Changing a nanobody against a Hydrogenophaga glutamyl-tRNA reductase dimerisation domain protein

Target sequence: MTESELDPRRLRQVVAPAVDAVCAHRMACGRTPDREQLTAIREALEDHVLQALQQVDLTVMPRDWSWERAAEAFAAELAEVLMKQR

Starting nanobody (VHH): DVQLVESGGGLVQAGGSLGLSCAASGTFSVALLMGWYRQAPGKQREMVATSITPSLTLYADSAKGRFTISRDNAKNTVYLQMNSLKPEDTAVYYCNYIIYSSGSGIPNYWGQGTQVTVSS

This is the structural model for those sequences.
């Protein structure tokens, strides 16, 4: 487990565009998620992004490292995988 | 199960160039991060270049302007082009992947390393 100072509210904000992308994709396919499905999508993306961030060795990252930018990038890639499933 | 294979190391004169590559074999959904690290004798391993997506690339200060990371997602391969090499770049270079597959968590993989030696 990283000693990340991640604020869960900030993580949710950073991941939200990826959640929106998955939802928009499902709406375009006629499968608008209900409240429970939306919660499951959000929680899965947030959990996987956190797991990916925990794999990054922060002790060797450059000074311009931003966990938020990395989290956005991870979330976008994971959302693409979710949109290709099914 | 994923295996990483580096290639491209060797001996080069200062000012010269080398290209490294690292191919991932096995089954997975996406490589979330592909990166290059190095470790010189008696020193701690350090990040050289990291690609999270084609659009988010990070370089160590010592690599900026001289090294370029690139990736070919179709081949699951990451590259490091090293130009204007200096003796201080002498090290074993390792590739690193963070990988996602449905149902497998998000494991971290490392290659065996390739030696780069830069003579003055």
């Amino acid at each position: 487990m990283t000693e990340s100072e991640l604020d869960p509210r900030r993580l949710r904000q950073v991941v939200a565009p990826a959640v929106d992308a998955v939802c928009a994709h499902r709406m375009a396919c006629g499968r608008t998620p209900d409240r429970e499905q939306l919660t499951a999508i959000r929680e899965a993306l947030e959990d996987h992004v956190l797991q990916a961030l925990q794999q990054v060795d922060l002790t060797v990252m450059p000074r311009d490292w931003s966990w938020e930018r990395a989290a956005e990038a991870f979330a976008a890639e994971l959302a693409e995988v979710l949109m290709k499933q099914r | 199960d994923v295996q990483l294979v580096e290639s491209g190391g060797g001996l080069v004169q200062a000012g010269g160039s080398l290209g490294l590559s690292c191919a991932a074999s096995g089954t997975f959904s996406v490589a979330l991060l592909m990166g290059w690290y190095r470790q010189a004798p008696g020193k701690q391993r350090e990040m050289v270049a990291t690609s999270i997506t084609p659009s988010l690339t990070l370089y160590a200060d010592s690599a900026k302007g001289r090294f370029t990371i690139s990736r070919d997602n179709a081949k699951n391969t990451v590259y490091l082009q090293m130009n204007s090499l200096k003796p201080e770049d002498t090290a074993v270079y390792y590739c690193n992947y963070i990988i996602y597959s449905s149902g497998s968590g998000i494991p971290n993989y490392w290659g065996q390393g390739t030696q780069v030696t830069v003579s003055s």

The target was a tetrapyrrole biosynthesis glutamyl-tRNA reductase dimerisation domain-containing protein from Hydrogenophaga, or possibly one domain of it. The site comprised a helical stretch from His48 to Gln55, a loop from Val56 to Ser66, and another helical stretch from Arg69 to Val81. Numbering is sequential along each chain and follows no antibody scheme.

At the start, the binder's CDR1 lay against target Phe74, Leu78 and Val81, while CDR2 covered target residues from Trp65 to Glu77. CDR3 ran along the target's His48 helix, and framework residues Tyr37 and Met47 met the target loop around Val60. All structures and binding effects here were computed, and none was measured. Each round was made from, and compared with, the best design so far, called the working design.

Round 1 combined L32G, I52V and G105Y, and predicted affinity fell sharply. Binder Leu32 had rested against target Phe74 and Leu78, and binder Ile52 against target Ala70, Ala73 and Phe74, while binder Gly105 only grazed target Gln51. The variant could not be placed reliably. Stripping the leucine side chain from a hydrophobic patch was a plausible cause, though the changes could not be separated. None was kept.

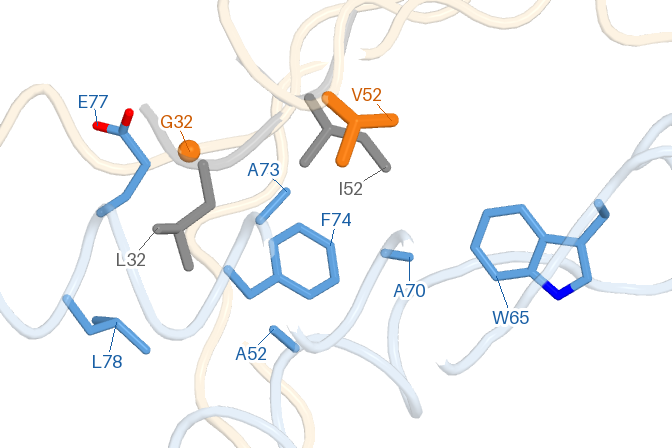
I52V and L32G laid onto the earlier pose near target Ala70, Phe74 and Leu78, with old side chains gray, new ones orange and target residues blue. Dashes in these pictures mark polar contacts in a single prediction; only those that persist from model to model count as bonds in the text.

Round 2 tried L33I alone and brought a large fall in predicted affinity. Leu33, in CDR1, had contacted target Phe74, and with isoleucine the binder had no dependable pose. The two residues are the same size and similarly hydrophobic, but isoleucine branches next to the backbone, so shape or local backbone preference was probably the problem. Leucine stayed.

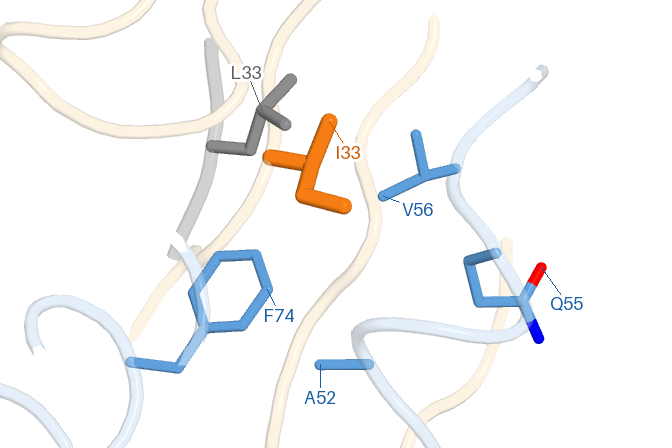
L33I beside target Gln55, Val56 and Phe74.

With I52L, S102R and S104G in round 3, predicted affinity fell, and the set was dropped. Leucine at binder position 52 still met target Ala70 and Phe74 but lost Ala73. In CDR3, Arg102 lay against target Gln85, which serine had only brushed, and position 104 made no lasting contact either way. A poorer fit against the helix may have outweighed anything the arginine added.

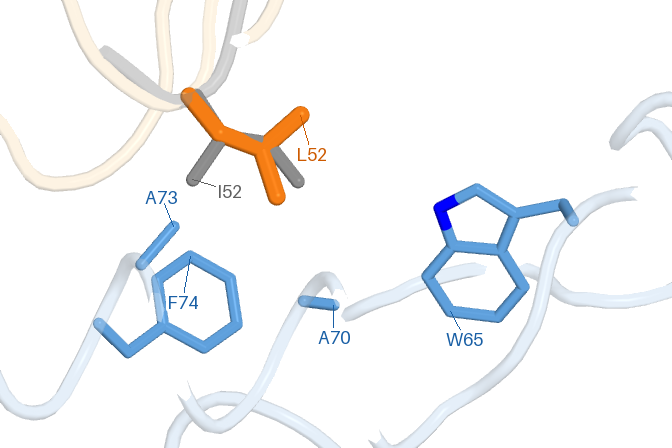
I52L with target Trp65, Ala70, Ala73 and Phe74.

Round 4 made V30I, I52N and I98G. Predicted affinity dropped steeply, leaving the working design as it was. Binder Val30 had touched target Val81, binder Ile52 the patch around target Phe74, and binder Ile98 target Gln55 and Val56. No trustworthy complex emerged. Putting a polar amide on a nonpolar surface and deleting a CDR3 side chain could each have been costly.

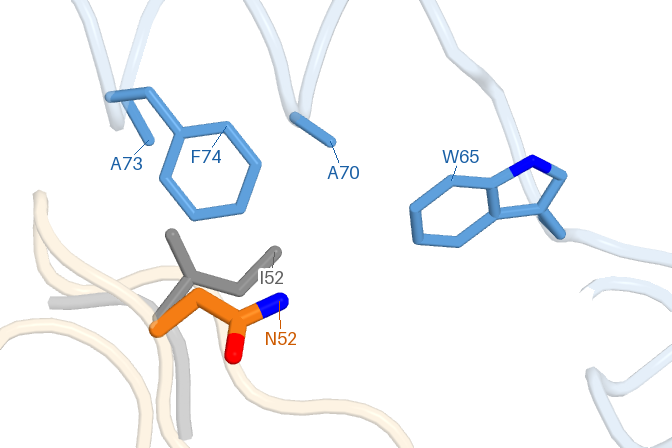
I52N laid onto the earlier pose, facing target Ala70, Ala73 and Phe74.

T53K, Y59W and I106W followed in round 5, where predicted affinity fell far and the changes were discarded. In CDR2, Thr53 had met target Ala73 and Glu77, and Tyr59 had skimmed target Pro62. Binder Ile106 had nestled among target His48, Gln51 and Ala52, its backbone hydrogen-bonded to target Gln55. Tryptophan may have been too bulky there, but the new pose was too uncertain to tell.

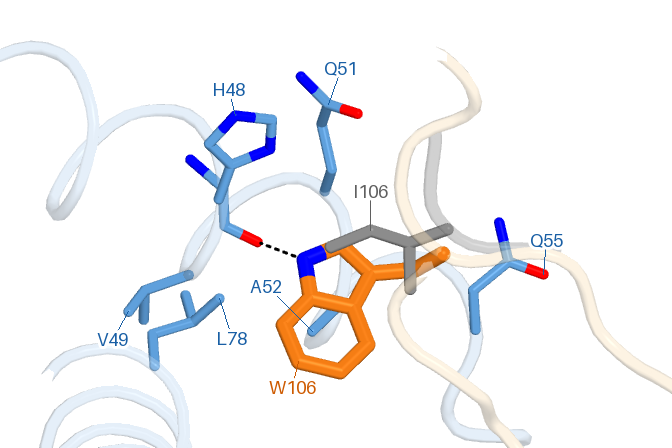
I106W among target His48, Gln51, Ala52 and Gln55.

Round 6 introduced L33V, T53Y and Y59H, and predicted affinity fell heavily. The original residues had faced target Phe74, the Ala73 and Glu77 pair, and the edge of Pro62, respectively. The variant had no convincing placement and was set aside. Valine branches next to the backbone as isoleucine does, which fitted round 2, although the other changes may have contributed.

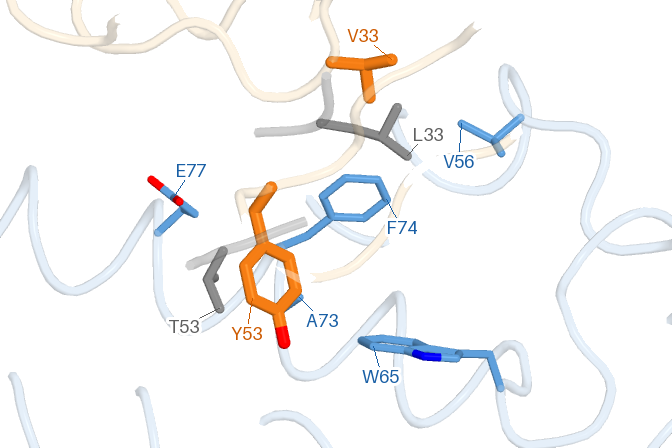
T53Y and L33V near target Val56, Ala73, Phe74 and Glu77.

Round 7 tested L56Y alone, and predicted affinity rose. Leu56, in CDR2, had leaned on target Arg69 and Ala70. Tyrosine preserved those contacts and added a hydrogen bond to the backbone of target Ser66. A broad aromatic side chain probably suited this junction of loop and helix because it could cover the helix while reaching toward the loop. L56Y entered the working design.

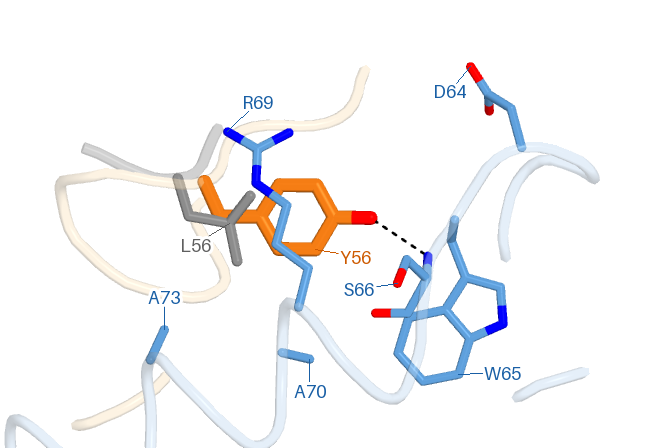
L56Y beside target Trp65, Ser66, Arg69 and Ala70.

In round 8, L32N, Y59H and Y100V sent predicted affinity sharply down. Binder Leu32 had been touching target Phe74, Glu77 and Leu78, and binder Tyr100 had spanned target His48, Leu78 and Val81, whereas binder Tyr59 was peripheral. With no reliable pose to inspect, the likeliest reading was that a polar residue and a shorter one together left the patch around target Leu78 poorly covered. Nothing carried forward.

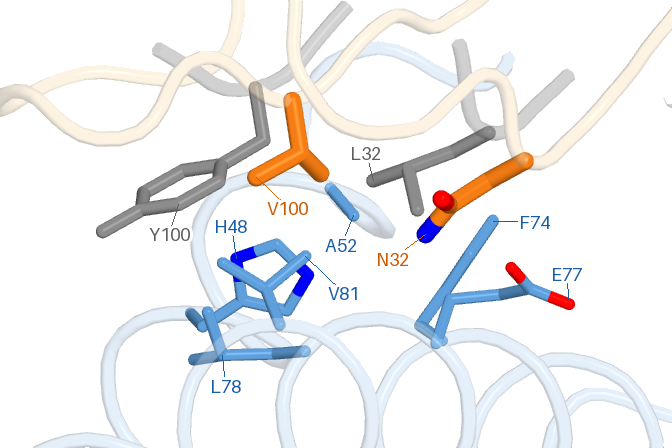
L32N and Y100V with target His48, Phe74, Leu78 and Val81.

Round 9 brought L33F, T53G and S104G, and with them a rise in predicted affinity. In the working design, binder Leu33 only just reached target Val56 and Phe74, whereas phenylalanine sat against both. Binder Gly53 gave up threonine's contacts with target Ala73 and Phe74 and merely grazed Glu77. Binder Gly104 brushed target His48, and binder Tyr56 picked up target Trp65. Better filling by the ring was a reasonable explanation, but the glycines may also have let the loops settle. All three were kept.

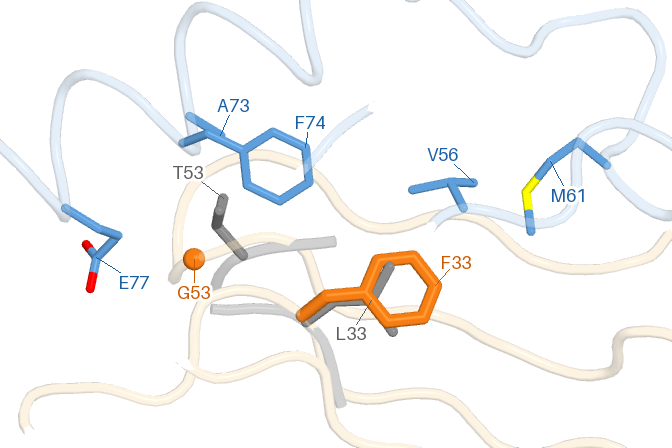
L33F and T53G near target Val56, Ala73, Phe74 and Glu77.

After T57I, L58A and Y100L in round 10, predicted affinity rose, and this variant became the working design. Binder position 57 had no steady contact before or after. Binder Ala58 retained target Trp65 but lost Pro62, and binder Leu100 retained target Leu78 and Val81 but lost His48. Elsewhere, binder Met47 left target Val60, binder Ile52 left target Trp65, and binder Asp61 came near the similarly charged target Asp64. These contacts did not explain the gain.

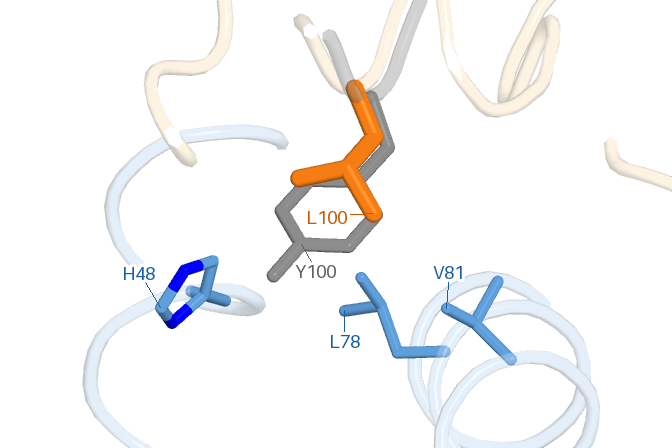
Y100L facing target His48, Leu78 and Val81.

Round 11 combined Y56W, Y59V and N108R, and predicted affinity held about level. Binder Trp56 kept target Trp65, Arg69 and Ala70, trading the hydrogen bond to target Ser66 for close packing. Binder Arg108 preserved the hydrogen bond to the backbone of target Gln55 and added a salt bridge to target Asp57, while binder Val59 stayed marginal. The framework also gained contacts with target Thr59 and Val60. The busier interface brought no clear predicted benefit and was not adopted.

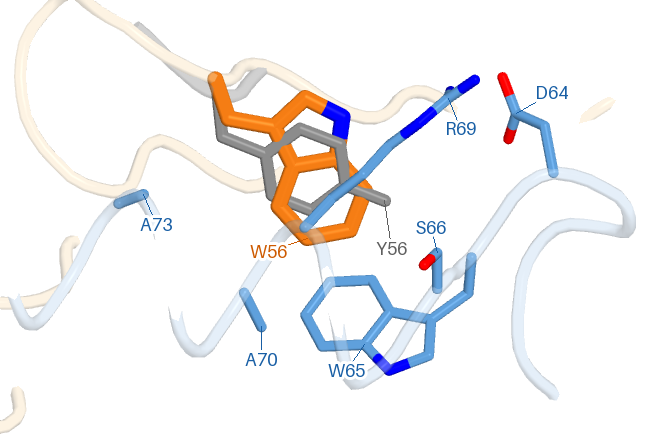
Y56W beside target Trp65, Ser66, Arg69 and Ala70.

Y59F, alone in round 12, left predicted affinity essentially unchanged. Either ring at this CDR2 position only skirted target Pro62 and Asp64, suggesting that the hydroxyl did little for the interface. The working design kept tyrosine.

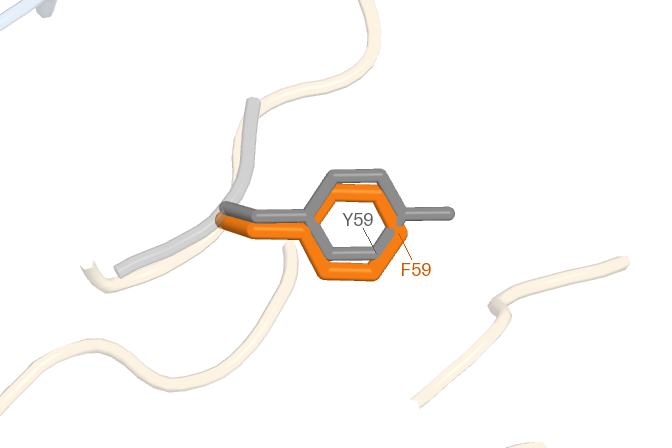
Y59F, with no target residue near enough to be drawn.

Round 13 made L32V, A58L and Y59S, and predicted affinity fell. Binder Val32 still reached target Phe74 and Leu78, binder Leu58 recovered target Pro62, and binder Ser59 had no steady contact. Binder Ile52 regained target Trp65, and binder Asp61 no longer sat close to target Asp64. Much of this looked favorable, so the contacts gave no clear reason for the fall. Looser packing by valine or weaker internal support without the tyrosine ring were possibilities. The changes were dropped.

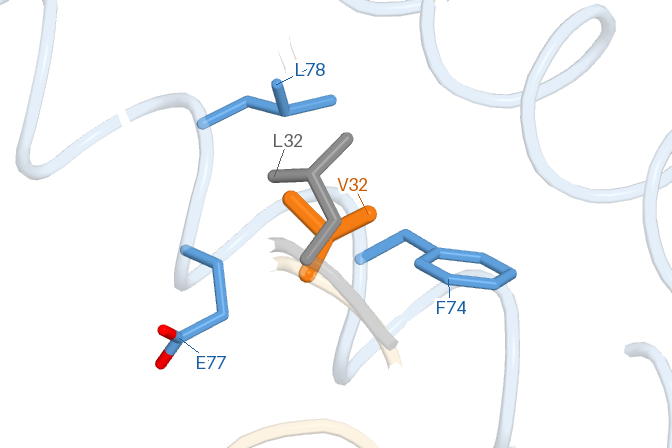
L32V against target Phe74, Glu77 and Leu78.

The reversal Y56L in round 14 lowered predicted affinity. Leucine touched target Trp65, Arg69, Ala70 and Ala73 but could not hydrogen-bond to target Ser66. Target Asp64 lost both its salt bridge with binder Lys64 and its proximity to binder Asp61, while binder Phe33 and Met47 gained target Met61 and Val60, respectively. Together with round 7, this isolated the advantage of tyrosine over leucine in two backgrounds, and tyrosine stayed.

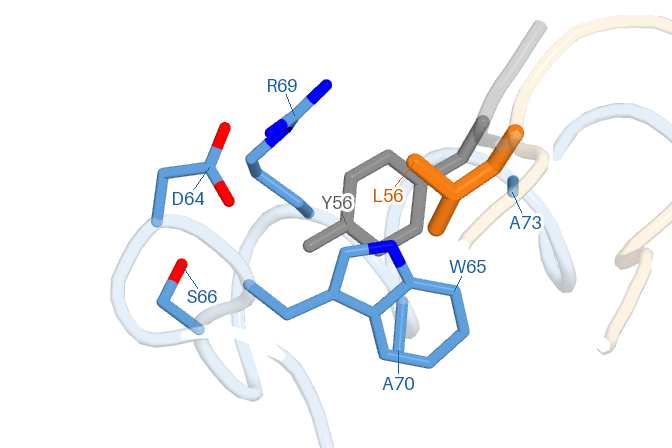
Y56L with target Asp64, Trp65, Ser66, Arg69 and Ala70.

Round 15 tried P54E, and predicted affinity hardly moved. Proline and glutamate at this CDR2 position both made only glancing contact with target Glu77. The new acid could presumably point into solvent and avoid much repulsion. It was not retained.

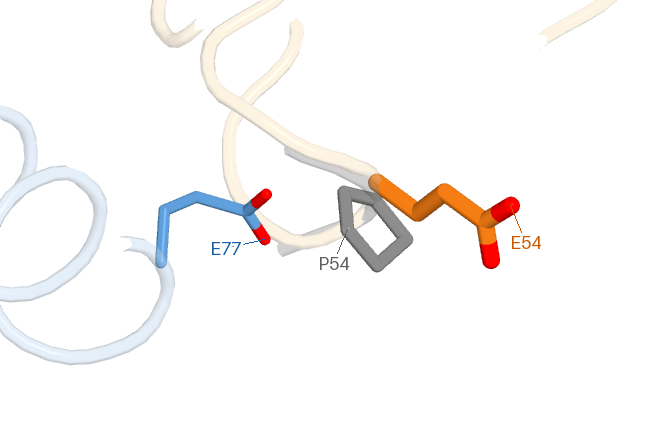
P54E near target Glu77.

With F33L, L100F and G103S in round 16, predicted affinity stayed about the same, and the working design stood. Binder Leu33 kept target Phe74 but lost Val56, while binder Phe100 added target His48 to Leu78 and Val81. Binder position 103 remained without a steady partner, and the backbone of binder Gly104 lost a hydrogen bond to target His48. Gains and losses may have cancelled, or each change may have mattered little.

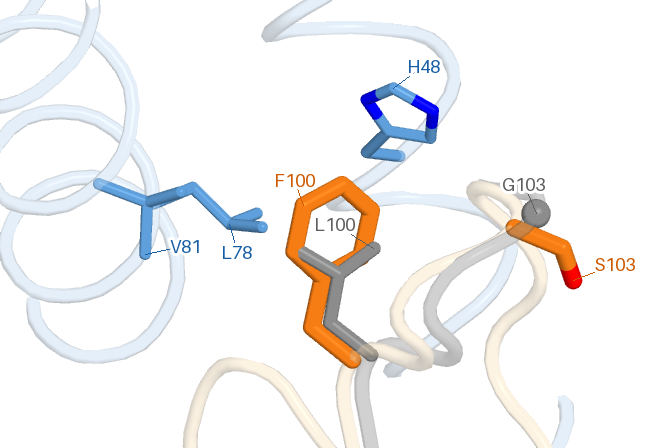
L100F and G103S with target His48, Leu78 and Val81.

Round 17 introduced I52V, Y56W and Y59F, with no appreciable shift in predicted affinity. Binder Val52 met target Ala70, Ala73 and Phe74 just as isoleucine had, which made it a less likely culprit in round 1. Binder Trp56 again lay against target Ser66 without the hydrogen bond, hinting that the aromatic surface mattered more than that bond. Binder Phe59 had no lasting contact, and binder Pro54 settled against target Glu77. None of the changes was kept.

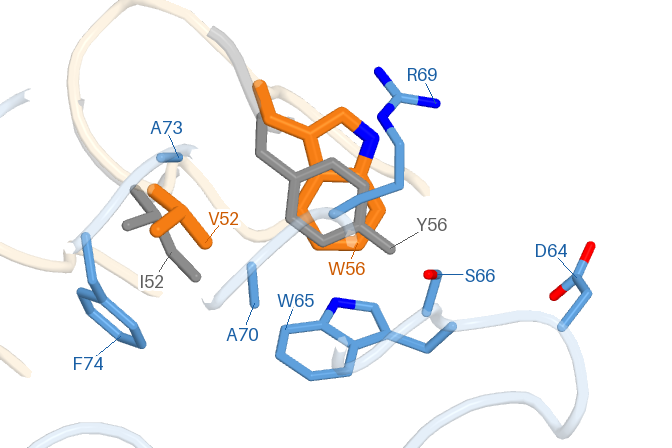
Y56W and I52V near target Trp65, Ser66, Ala70, Ala73 and Phe74.

F33R, Y56W and N108H made up round 18, and predicted affinity fell steeply. The binder was modelled in a different pose. Its Arg33 formed salt bridges with target Glu77 and Glu80 in place of phenylalanine's contacts with target Val56 and Phe74. Binder Trp56 moved to target His48, Leu78, Val81 and Leu82, and binder His108 lost hold of target Gln55. Since tryptophan had been tolerated earlier, the charge at a hydrophobic position was the leading suspect, though histidine could have shared the blame. The variant was rejected.

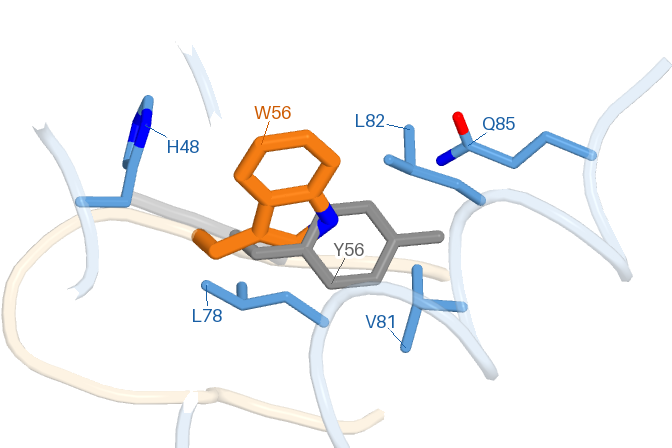
Y56W with the old binder laid onto the new pose, near target His48, Leu78, Val81 and Leu82.

The best design overall came from round 10 and carried L33F, T53G, L56Y, T57I, L58A, Y100L and S104G. Its predicted affinity was far above that of the starting nanobody, and its interface was modelled with confidence.

Final sequence: DVQLVESGGGLVQAGGSLGLSCAASGTFSVALFMGWYRQAPGKQREMVATSIGPSYIAYADSAKGRFTISRDNAKNTVYLQMNSLKPEDTAVYYCNYIILSSGGGIPNYWGQGTQVTVSS

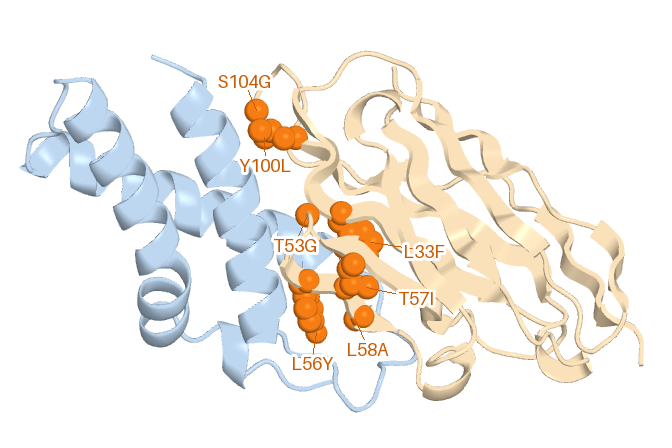
The whole final complex, with the target pale blue, the binder pale orange and side chains that differ from the start as orange spheres.

Overall, the predictions favored hydrophobic cover for target Phe74, Leu78 and Val81, supplied by binder Val30, Leu32, Phe33, Ile52 and Leu100. Binder position 33 accommodated phenylalanine or leucine, position 52 isoleucine or valine, and position 100 leucine or an aromatic ring. The clearest single gain was tyrosine at binder position 56, against target Trp65, Ser66, Arg69 and Ala70, with tryptophan apparently a workable substitute. Small residues at binder positions 53, 58 and 104 belonged to favorable sets but were never tested alone.

On the other helix, the favored designs kept binder Ile98, Ile106 and Asn108 around target Gln55, combining aliphatic packing with hydrogen bonds involving the backbone. In the final model the framework engaged the target loop, including salt bridges from binder Arg45 to target Asp57 and from binder Lys64 to target Asp64.

The predictions argued directly against isoleucine at binder position 33. On the weaker evidence of combined changes, they also disfavored valine or arginine there, smaller or polar residues at 32, leucine or asparagine at 52, glycine at 98, valine at 100 and tryptophan at 106. Changes at the binder's fringe positions 54 and 59 offered no evident gain, and added contacts alone were a poor guide to whether predicted affinity would rise.